Designing a minibinder against SdhE

The target is the FAD assembly factor SdhE from Rhodobacterales.

Target sequence: MSEPREIRLKRLRLRAWHRGIKEMDLILGGWADRNLSDATDADLDAFEAVMAEADHDLYQWISGQAEAPSELSAMVDRIGADMRPTLGRGA

Starting binder sequence: MTNREKFEKLIQILFDYLEENGSKGYNSKIAQKVYDELFEEAEKFDGDYYDFADYMLDKLKENGLAEGGKLHDKIYDIIDELYEEVNQ

The two are predicted to dock like this:
């Protein structure tokens, strides 16, 4: 009926890894590889909306140099948190 | 269309774009070799359209045929538009 989930995940992953700025490839592609398979439909919608924004803007939001639009901020915050190599406690 | 036919069409359209639009894929010997390899892989590839598109983009990057950077917006359009044509 609509786009199969498996196809959607692959389409989004392709765009996440092939942005044209290597830092953005790593940030978005890395997040996709870790998180897309378990994402809710709402998370997929949010991630797709984030990826529709220009990389310059995304980089400023994820790095904290500017505040993301309110409808994107939850996903931007999740991507930013995933970017930090802060986990190692409790392993 | 079969998956093989879809993959072959994607290869043809994308390489046309790269040749016409000044991709730094300047080296026609390398381009022809990769084109032939992709056609051979299309016959046996175990995946769907976007799996093949991702594989193809990795192969182009590995061989210096698609400069990273600004070509990717157009490449997305090609991939998505063809997907809609061959699956609708």
């Amino acid at each position: 009926m609509s786009e199969p989930r498996e196809i959607r995940l692959k389409r989004l992953r392709l765009r996440a890894w092939h942005r044209g700025i290597k830092e953005m490839d790593l940030i978005l592609g890395g997040w996709a590889d870790r998180n897309l398979s378990d994402a809710t439909d709402a998370d997929l919608d949010a991630f797709e909306a984030v990826m529709a924004e220009a990389d310059h803007d995304l980089y400023q939001w994820i790095s904290g140099q500017a505040e993301a639009p309110s409808e994107l901020s939850a996903m931007v915050d999740r991507i930013g948190a995933d970017m930090r190599p802060t986990l190692g406690r409790g392993a | 269309m079969t998956n093989r036919e879809k993959f072959e069409k994607l290869i043809q359209i994308l390489f046309d774009y790269l040749e016409e639009n000044g991709s730094k894929g300047y080296n026609s010997k390398i381009a022809q070799k990769v084109y032939d390899e992709l056609f051979e892989e299309a016959e046996k590839f175990d995946g769907d359209y976007y799996d093949f598109a991702d594989y193809m983009l990795d192969k182009l990057k590995e061989n210096g045929l698609a400069e990273g950077g600004k070509l990717h917006d157009k490449i997305y359009d090609i991939i998505d538009e063809l997907y809609e044509e061959v699956n609708q």

All structures and effects described here come from computation, with nothing measured by experiment.

What does proline in place of the binder's Asp51 do? This aspartate, in helix 3, forms a salt bridge with the target's Lys10.

Result: The variant ranks far worse than the starting design, which remains the reference, the best design so far. No reliable complex is predicted. Proline removes the charge and may also distort the helix.

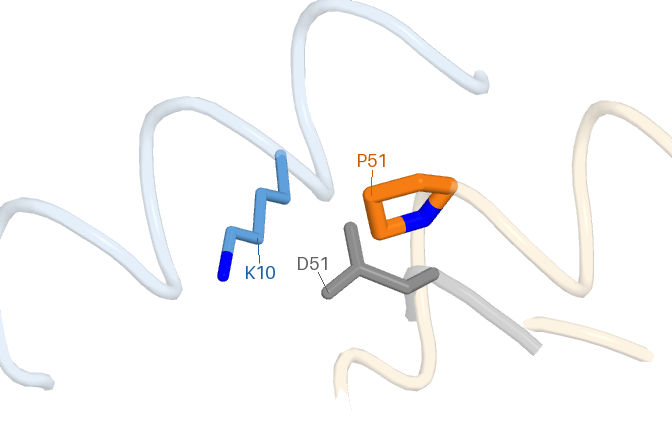
Proline in place of Asp51 near target Lys10, with the old side chain gray, the new one orange and the target's residues blue. Here and below, any dashes link polar atoms that lie close in one sampled model; a bond that most other predictions lack is treated as absent in the text.

What about valine in place of Tyr50 and alanine in place of Ile79? Tyr50, in helix 3, rests against the target's Ile7, Lys10 and Arg11, while Ile79, in helix 4, meets target Leu14.

Result: Predicted affinity decreases sharply, and the binder's placement becomes uncertain. Both mutations shrink contacting side chains, so either could be responsible.

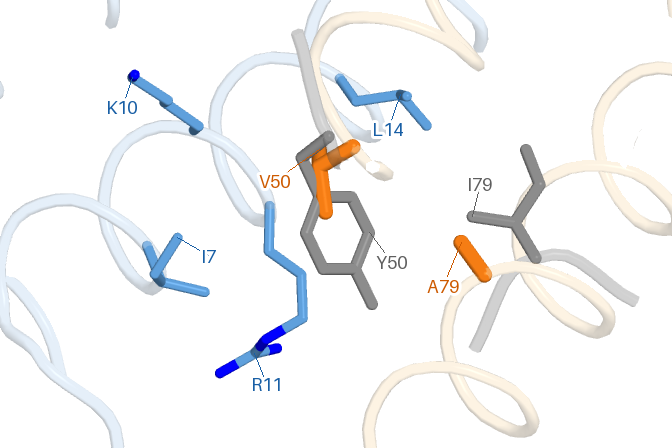
Valine in place of Tyr50 and alanine in place of Ile79, overlaid on the reference pose, with target Ile7, Lys10, Arg11 and Leu14.

How does the binder fare with aspartate in place of Tyr50, lysine in place of Asp51 and glutamine in place of His72? The first two original residues both contact target Lys10, and His72, in helix 4, touches target His18.

Result: A large predicted loss follows, with no dependable binding arrangement. Lys51 might repel target Lys10, though its effect cannot be separated from the others.

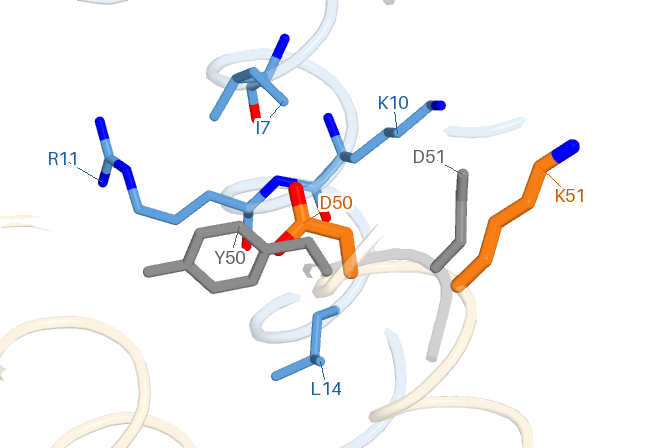
Aspartate in place of Tyr50 and lysine in place of Asp51, overlaid on the reference pose, with target Ile7, Lys10, Arg11 and Leu14.

What happens with glutamate in place of Tyr50, leucine in place of Lys61 and glutamate in place of Asp80? Tyr50 covers the patch around target Ile7. Lys61, in helix 3, grazes the target's Trp17, His18 and Asp25, and Asp80, in helix 4, forms a salt bridge with target Arg15.

Result: Predicted binding is much weaker. The complex is too uncertain to show which mutation matters.

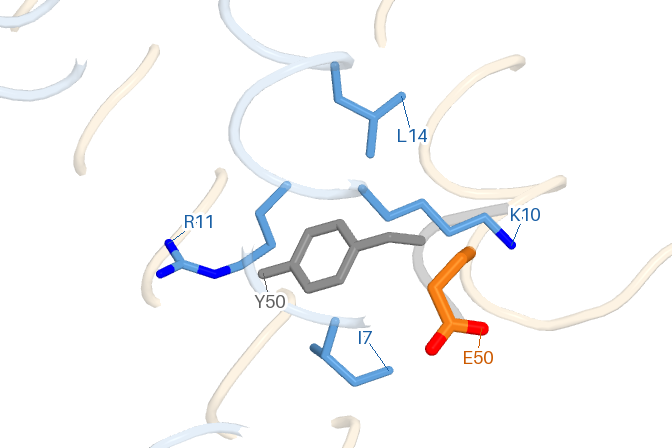
Glutamate in place of Tyr50, with target Ile7, Lys10, Arg11 and Leu14.

What does glutamine in place of Tyr50 do alone? The mutation replaces the ring that lies against the target's Ile7, Lys10 and Arg11.

Result: This variant is expected to be a much weaker binder, and it finds no convincing position. A flexible, polar amide probably cannot match the ring's broad contact with target Ile7 and the hydrocarbon stems of the two basic residues.

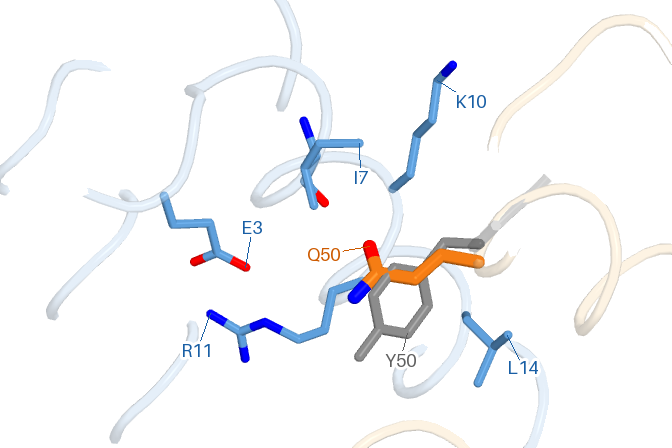
Glutamine in place of Tyr50, overlaid on the reference pose, with target Glu3, Ile7, Lys10, Arg11 and Leu14.

And asparagine in place of Asp51? The binder's partner for target Lys10 keeps roughly its shape but becomes neutral.

Result: It ranks far worse, without a trustworthy model of the complex. So small a change in shape suggests that the negative charge itself matters.

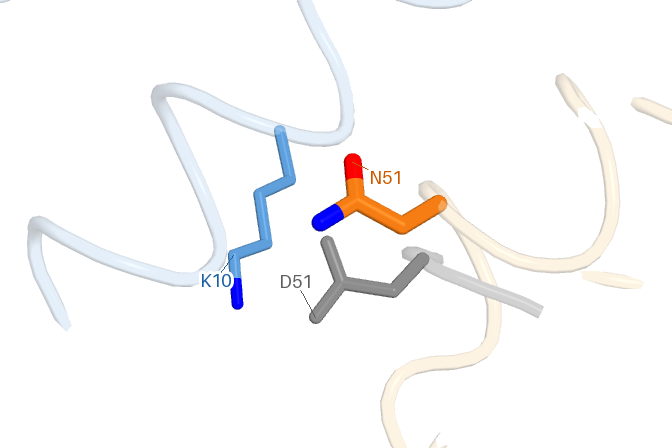
Asparagine in place of Asp51, with target Lys10.

What comes of valine in place of Tyr50 together with glutamate in place of Asp80? The tyrosine contacts the target's Ile7, Lys10 and Arg11, and the aspartate pairs with target Arg15.

Result: Predicted affinity decreases steeply, and no clear pose emerges. Given the glutamine variant, losing the ring is a plausible cause, although neither mutation is isolated here.

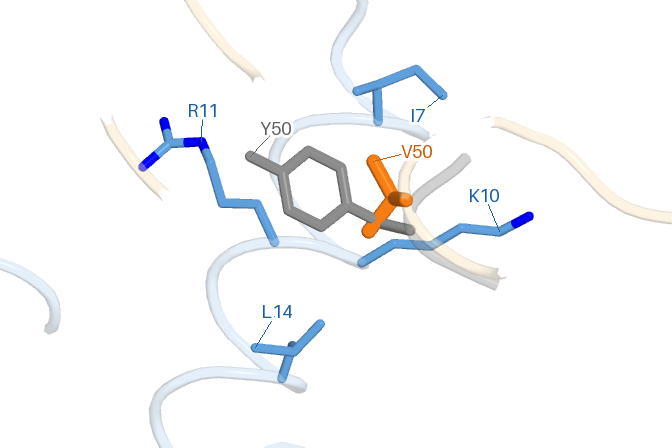
Valine in place of Tyr50, with target Ile7, Lys10, Arg11 and Leu14.

How about isoleucine in place of Tyr76? This helix 4 tyrosine lies against the target's Leu14, Arg15 and His18, and hydrogen bonds to the backbone of the latter two.

Result: Predicted binding is about unchanged, and the starting design stays the reference. Ile76 still touches target Leu14 and Arg15 but gives up the His18 contact and the hydrogen bonds, suggesting that nonpolar contact is enough here.

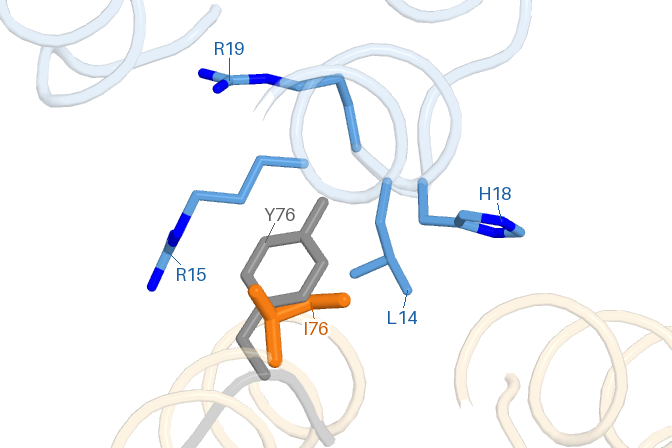
Isoleucine in place of Tyr76, with target Leu14, Arg15, His18 and Arg19.

What is the effect of histidine in place of Tyr50 and isoleucine in place of Leu57? Tyr50 sits on the patch around target Ile7, and Leu57, further along helix 3, contacts target Leu14 and His18.

Result: The pair brings a large predicted loss and leaves the binding arrangement unresolved. Histidine's smaller, more polar ring may cover the patch poorly, or isoleucine's branching may fit badly.

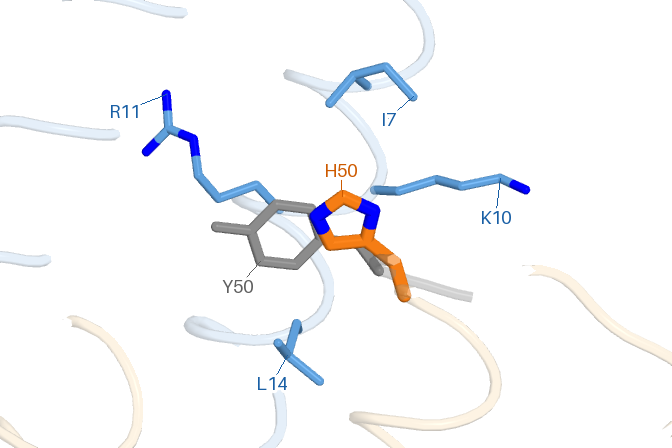
Histidine in place of Tyr50, with target Ile7, Lys10, Arg11 and Leu14.

What if the binder has glutamate in place of Gln12, alanine in place of Leu57 and glutamate in place of His72? Gln12, in helix 1, makes no consistent target contact. Leu57 and His72 both touch target His18, and Leu57 also meets target Leu14.

Result: The variant ranks far worse and cannot be placed reliably. Reduced packing around target Leu14 and His18 is one possible explanation.

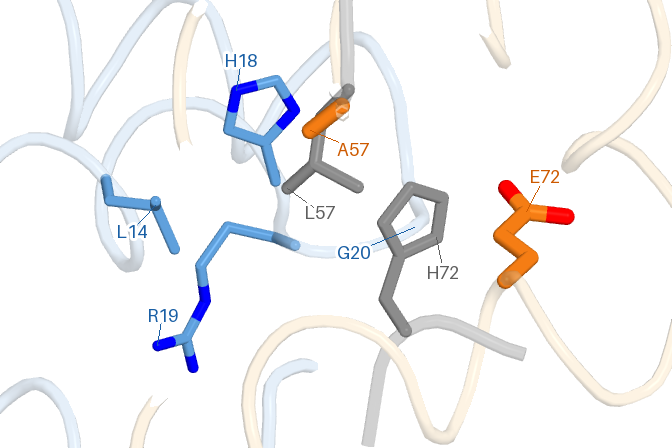
Glutamate in place of His72 and alanine in place of Leu57, overlaid on the reference pose, with target Leu14, His18, Arg19 and Gly20.

What follows from glutamate in place of Asp51, isoleucine in place of Ala53 and methionine in place of Ile79? Asp51 pairs with target Lys10. Ala53, in helix 3, just brushes target Leu14, which Ile79 contacts more fully.

Result: Much weaker binding is predicted, with no settled pose. The charge at 51 survives, so altered reach or crowding near target Leu14 may be responsible.

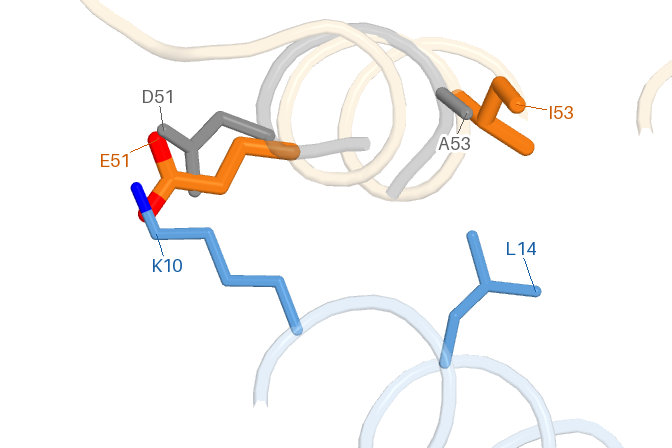
Glutamate in place of Asp51 and isoleucine in place of Ala53, overlaid on the reference pose, with target Lys10 and Leu14.

How does serine in place of Tyr50 compare? It keeps a hydroxyl group but removes the ring beside the target's Ile7, Lys10 and Arg11.

Result: The predicted loss is large, and the complex is again uncertain. As with glutamine, the likely problem is the missing aromatic surface.

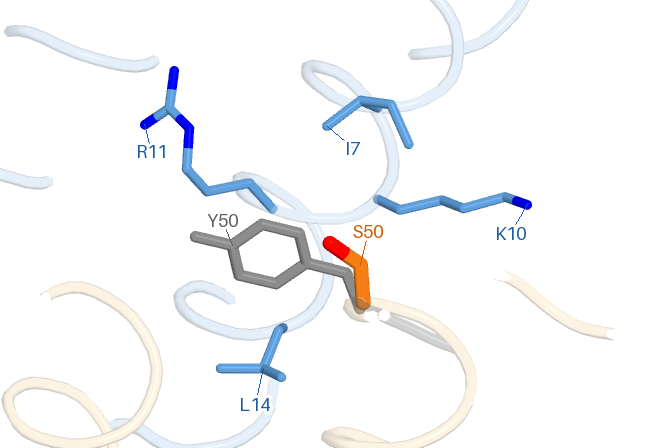
Serine in place of Tyr50, overlaid on the reference pose, with target Ile7, Lys10, Arg11 and Leu14.

What about methionine in place of His72, leucine in place of Tyr76 and leucine in place of Val86, all in helix 4? His72 touches target His18, Tyr76 meets target Leu14, Arg15 and His18, and Val86 has no regular partner on the target.

Result: Predicted affinity increases greatly, and this variant becomes the reference. Met72 extends across the target's His18, Arg19 and Gly20. Leu76 keeps the tyrosine's packing partners and has a backbone hydrogen bond with target Arg15, while Leu86 makes no lasting contact.

Elsewhere, the binder's Asp54 now touches target Leu14, Lys61 hydrogen bonds to target His18, and Asp73 forms a salt bridge with target Arg15. The nonpolar side chains may let both helices settle more snugly, but no single mutation can take the credit.

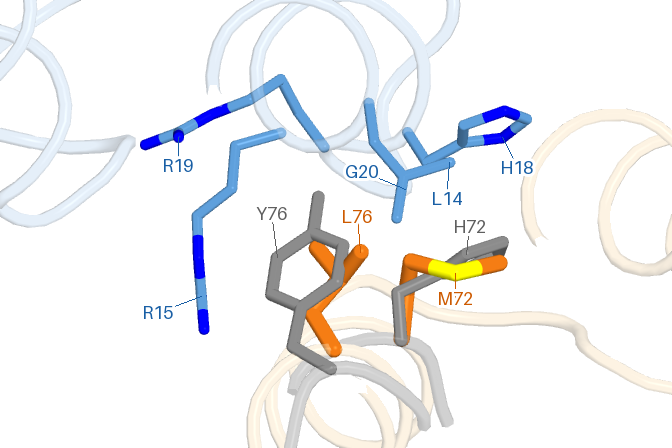
Leucine in place of Tyr76 and methionine in place of His72, with target Leu14, Arg15, His18, Arg19 and Gly20.

What does glutamate in place of Asp80 do by itself? In this reference, the aspartate leans on target Arg11 and forms a salt bridge with target Arg15.

Result: The variant ranks better and is the new reference. Glu80 has the same partners, so the contacts do not explain the gain, though its extra length may ease the pairing. The same mutation appears in two earlier variants that rank far worse, but those also lack Tyr50 and are built on the starting design.

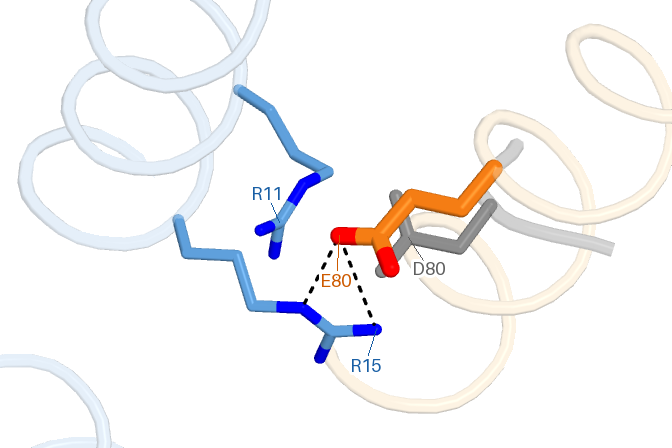
Glutamate in place of Asp80, with target Arg11 and Arg15.

And tyrosine in place of Leu57? The leucine lies against the target's Leu14 and His18.

Result: A much weaker binder is expected, so the reference keeps leucine. Tyr57 touches target His18 but no longer Leu14. The binder's Met72 picks up contact with target Leu14, but Ala53 loses it, and Asp54 loses both its salt bridge to target Arg13 and its hydrogen bond to target His18. The bulky ring probably shifts helix 3 out of position.

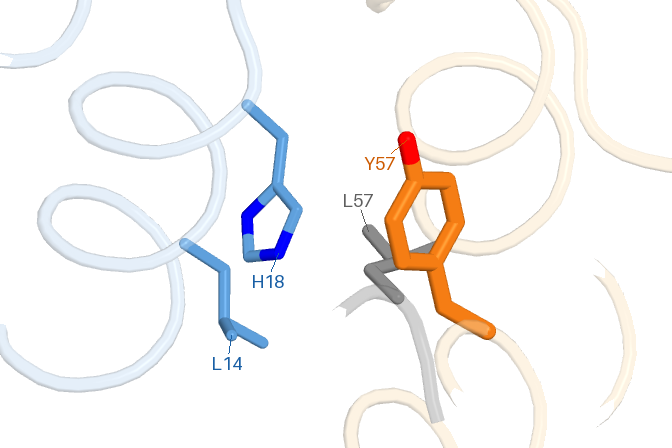
Tyrosine in place of Leu57, with target Leu14 and His18.

What happens with lysine in place of Gly25 and proline in place of Gly69? The binder's Gly25 lies in a loop without consistent target contact, and Gly69, in helix 4, only skims target Arg19 and Gly20.

Result: Predicted binding is stronger, and both mutations join the reference. Pro69 rests against target Ile21, while Lys25 finds no regular partner. Proline may help by adding nonpolar contact and stiffening the backbone, but the two mutations are not tested separately.

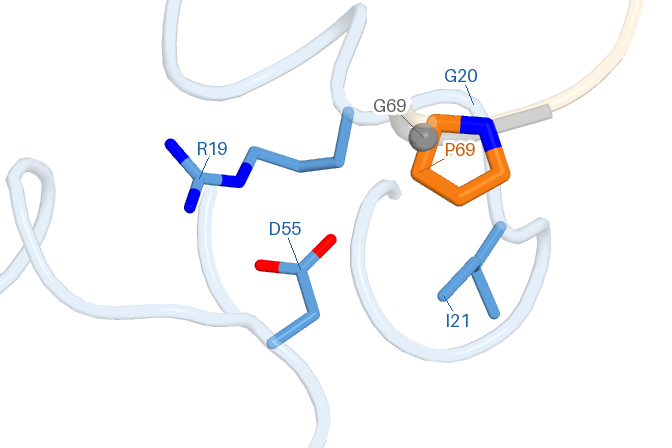
Proline in place of Gly69, with target Arg19, Gly20, Ile21 and Asp55.

The best design overall carries Lys25, Pro69, Met72, Leu76, Glu80 and Leu86. It ranks far better than the start, and its interface is predicted with confidence.

Final binder sequence: MTNREKFEKLIQILFDYLEENGSKKYNSKIAQKVYDELFEEAEKFDGDYYDFADYMLDKLKENGLAEGPKLMDKILDIIEELYEELNQ

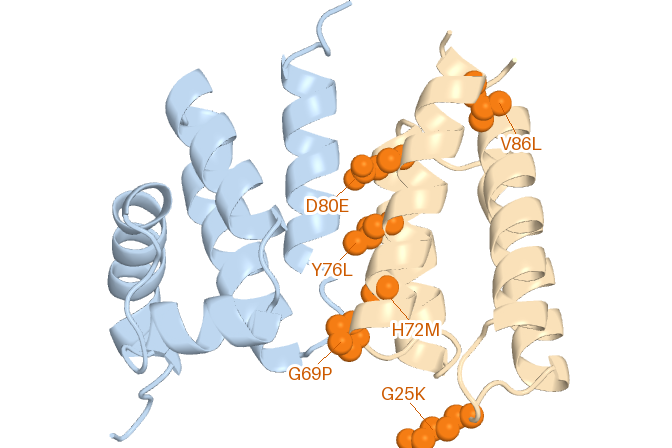
The final complex, with the target pale blue, the binder pale orange and the side chains that differ from the start as orange spheres.

The predictions favor a binder whose helices 3 and 4 cover the target's nonpolar patches and pair with the positive charges around them. Tyr50 supplies a broad ring near target Ile7, which Tyr83 also touches. Ala53, Leu57, Leu76 and Ile79 surround target Leu14, and position 76 does not appear to need an aromatic ring. Met72 and Pro69, each introduced alongside other mutations, extend nonpolar contact along the target loop from His18 to Ile21.

Around that core, acidic side chains are favored: Asp48 and Asp51 for target Lys10, Asp54 for target Arg13, and Asp73, Asp77 and Glu80 for target Arg15. The binder's Lys61 adds the reverse pairing, with target Asp25. The predictions argue against a smaller or more polar residue at 50, losing the charge at 51, and a bulky ring at 57.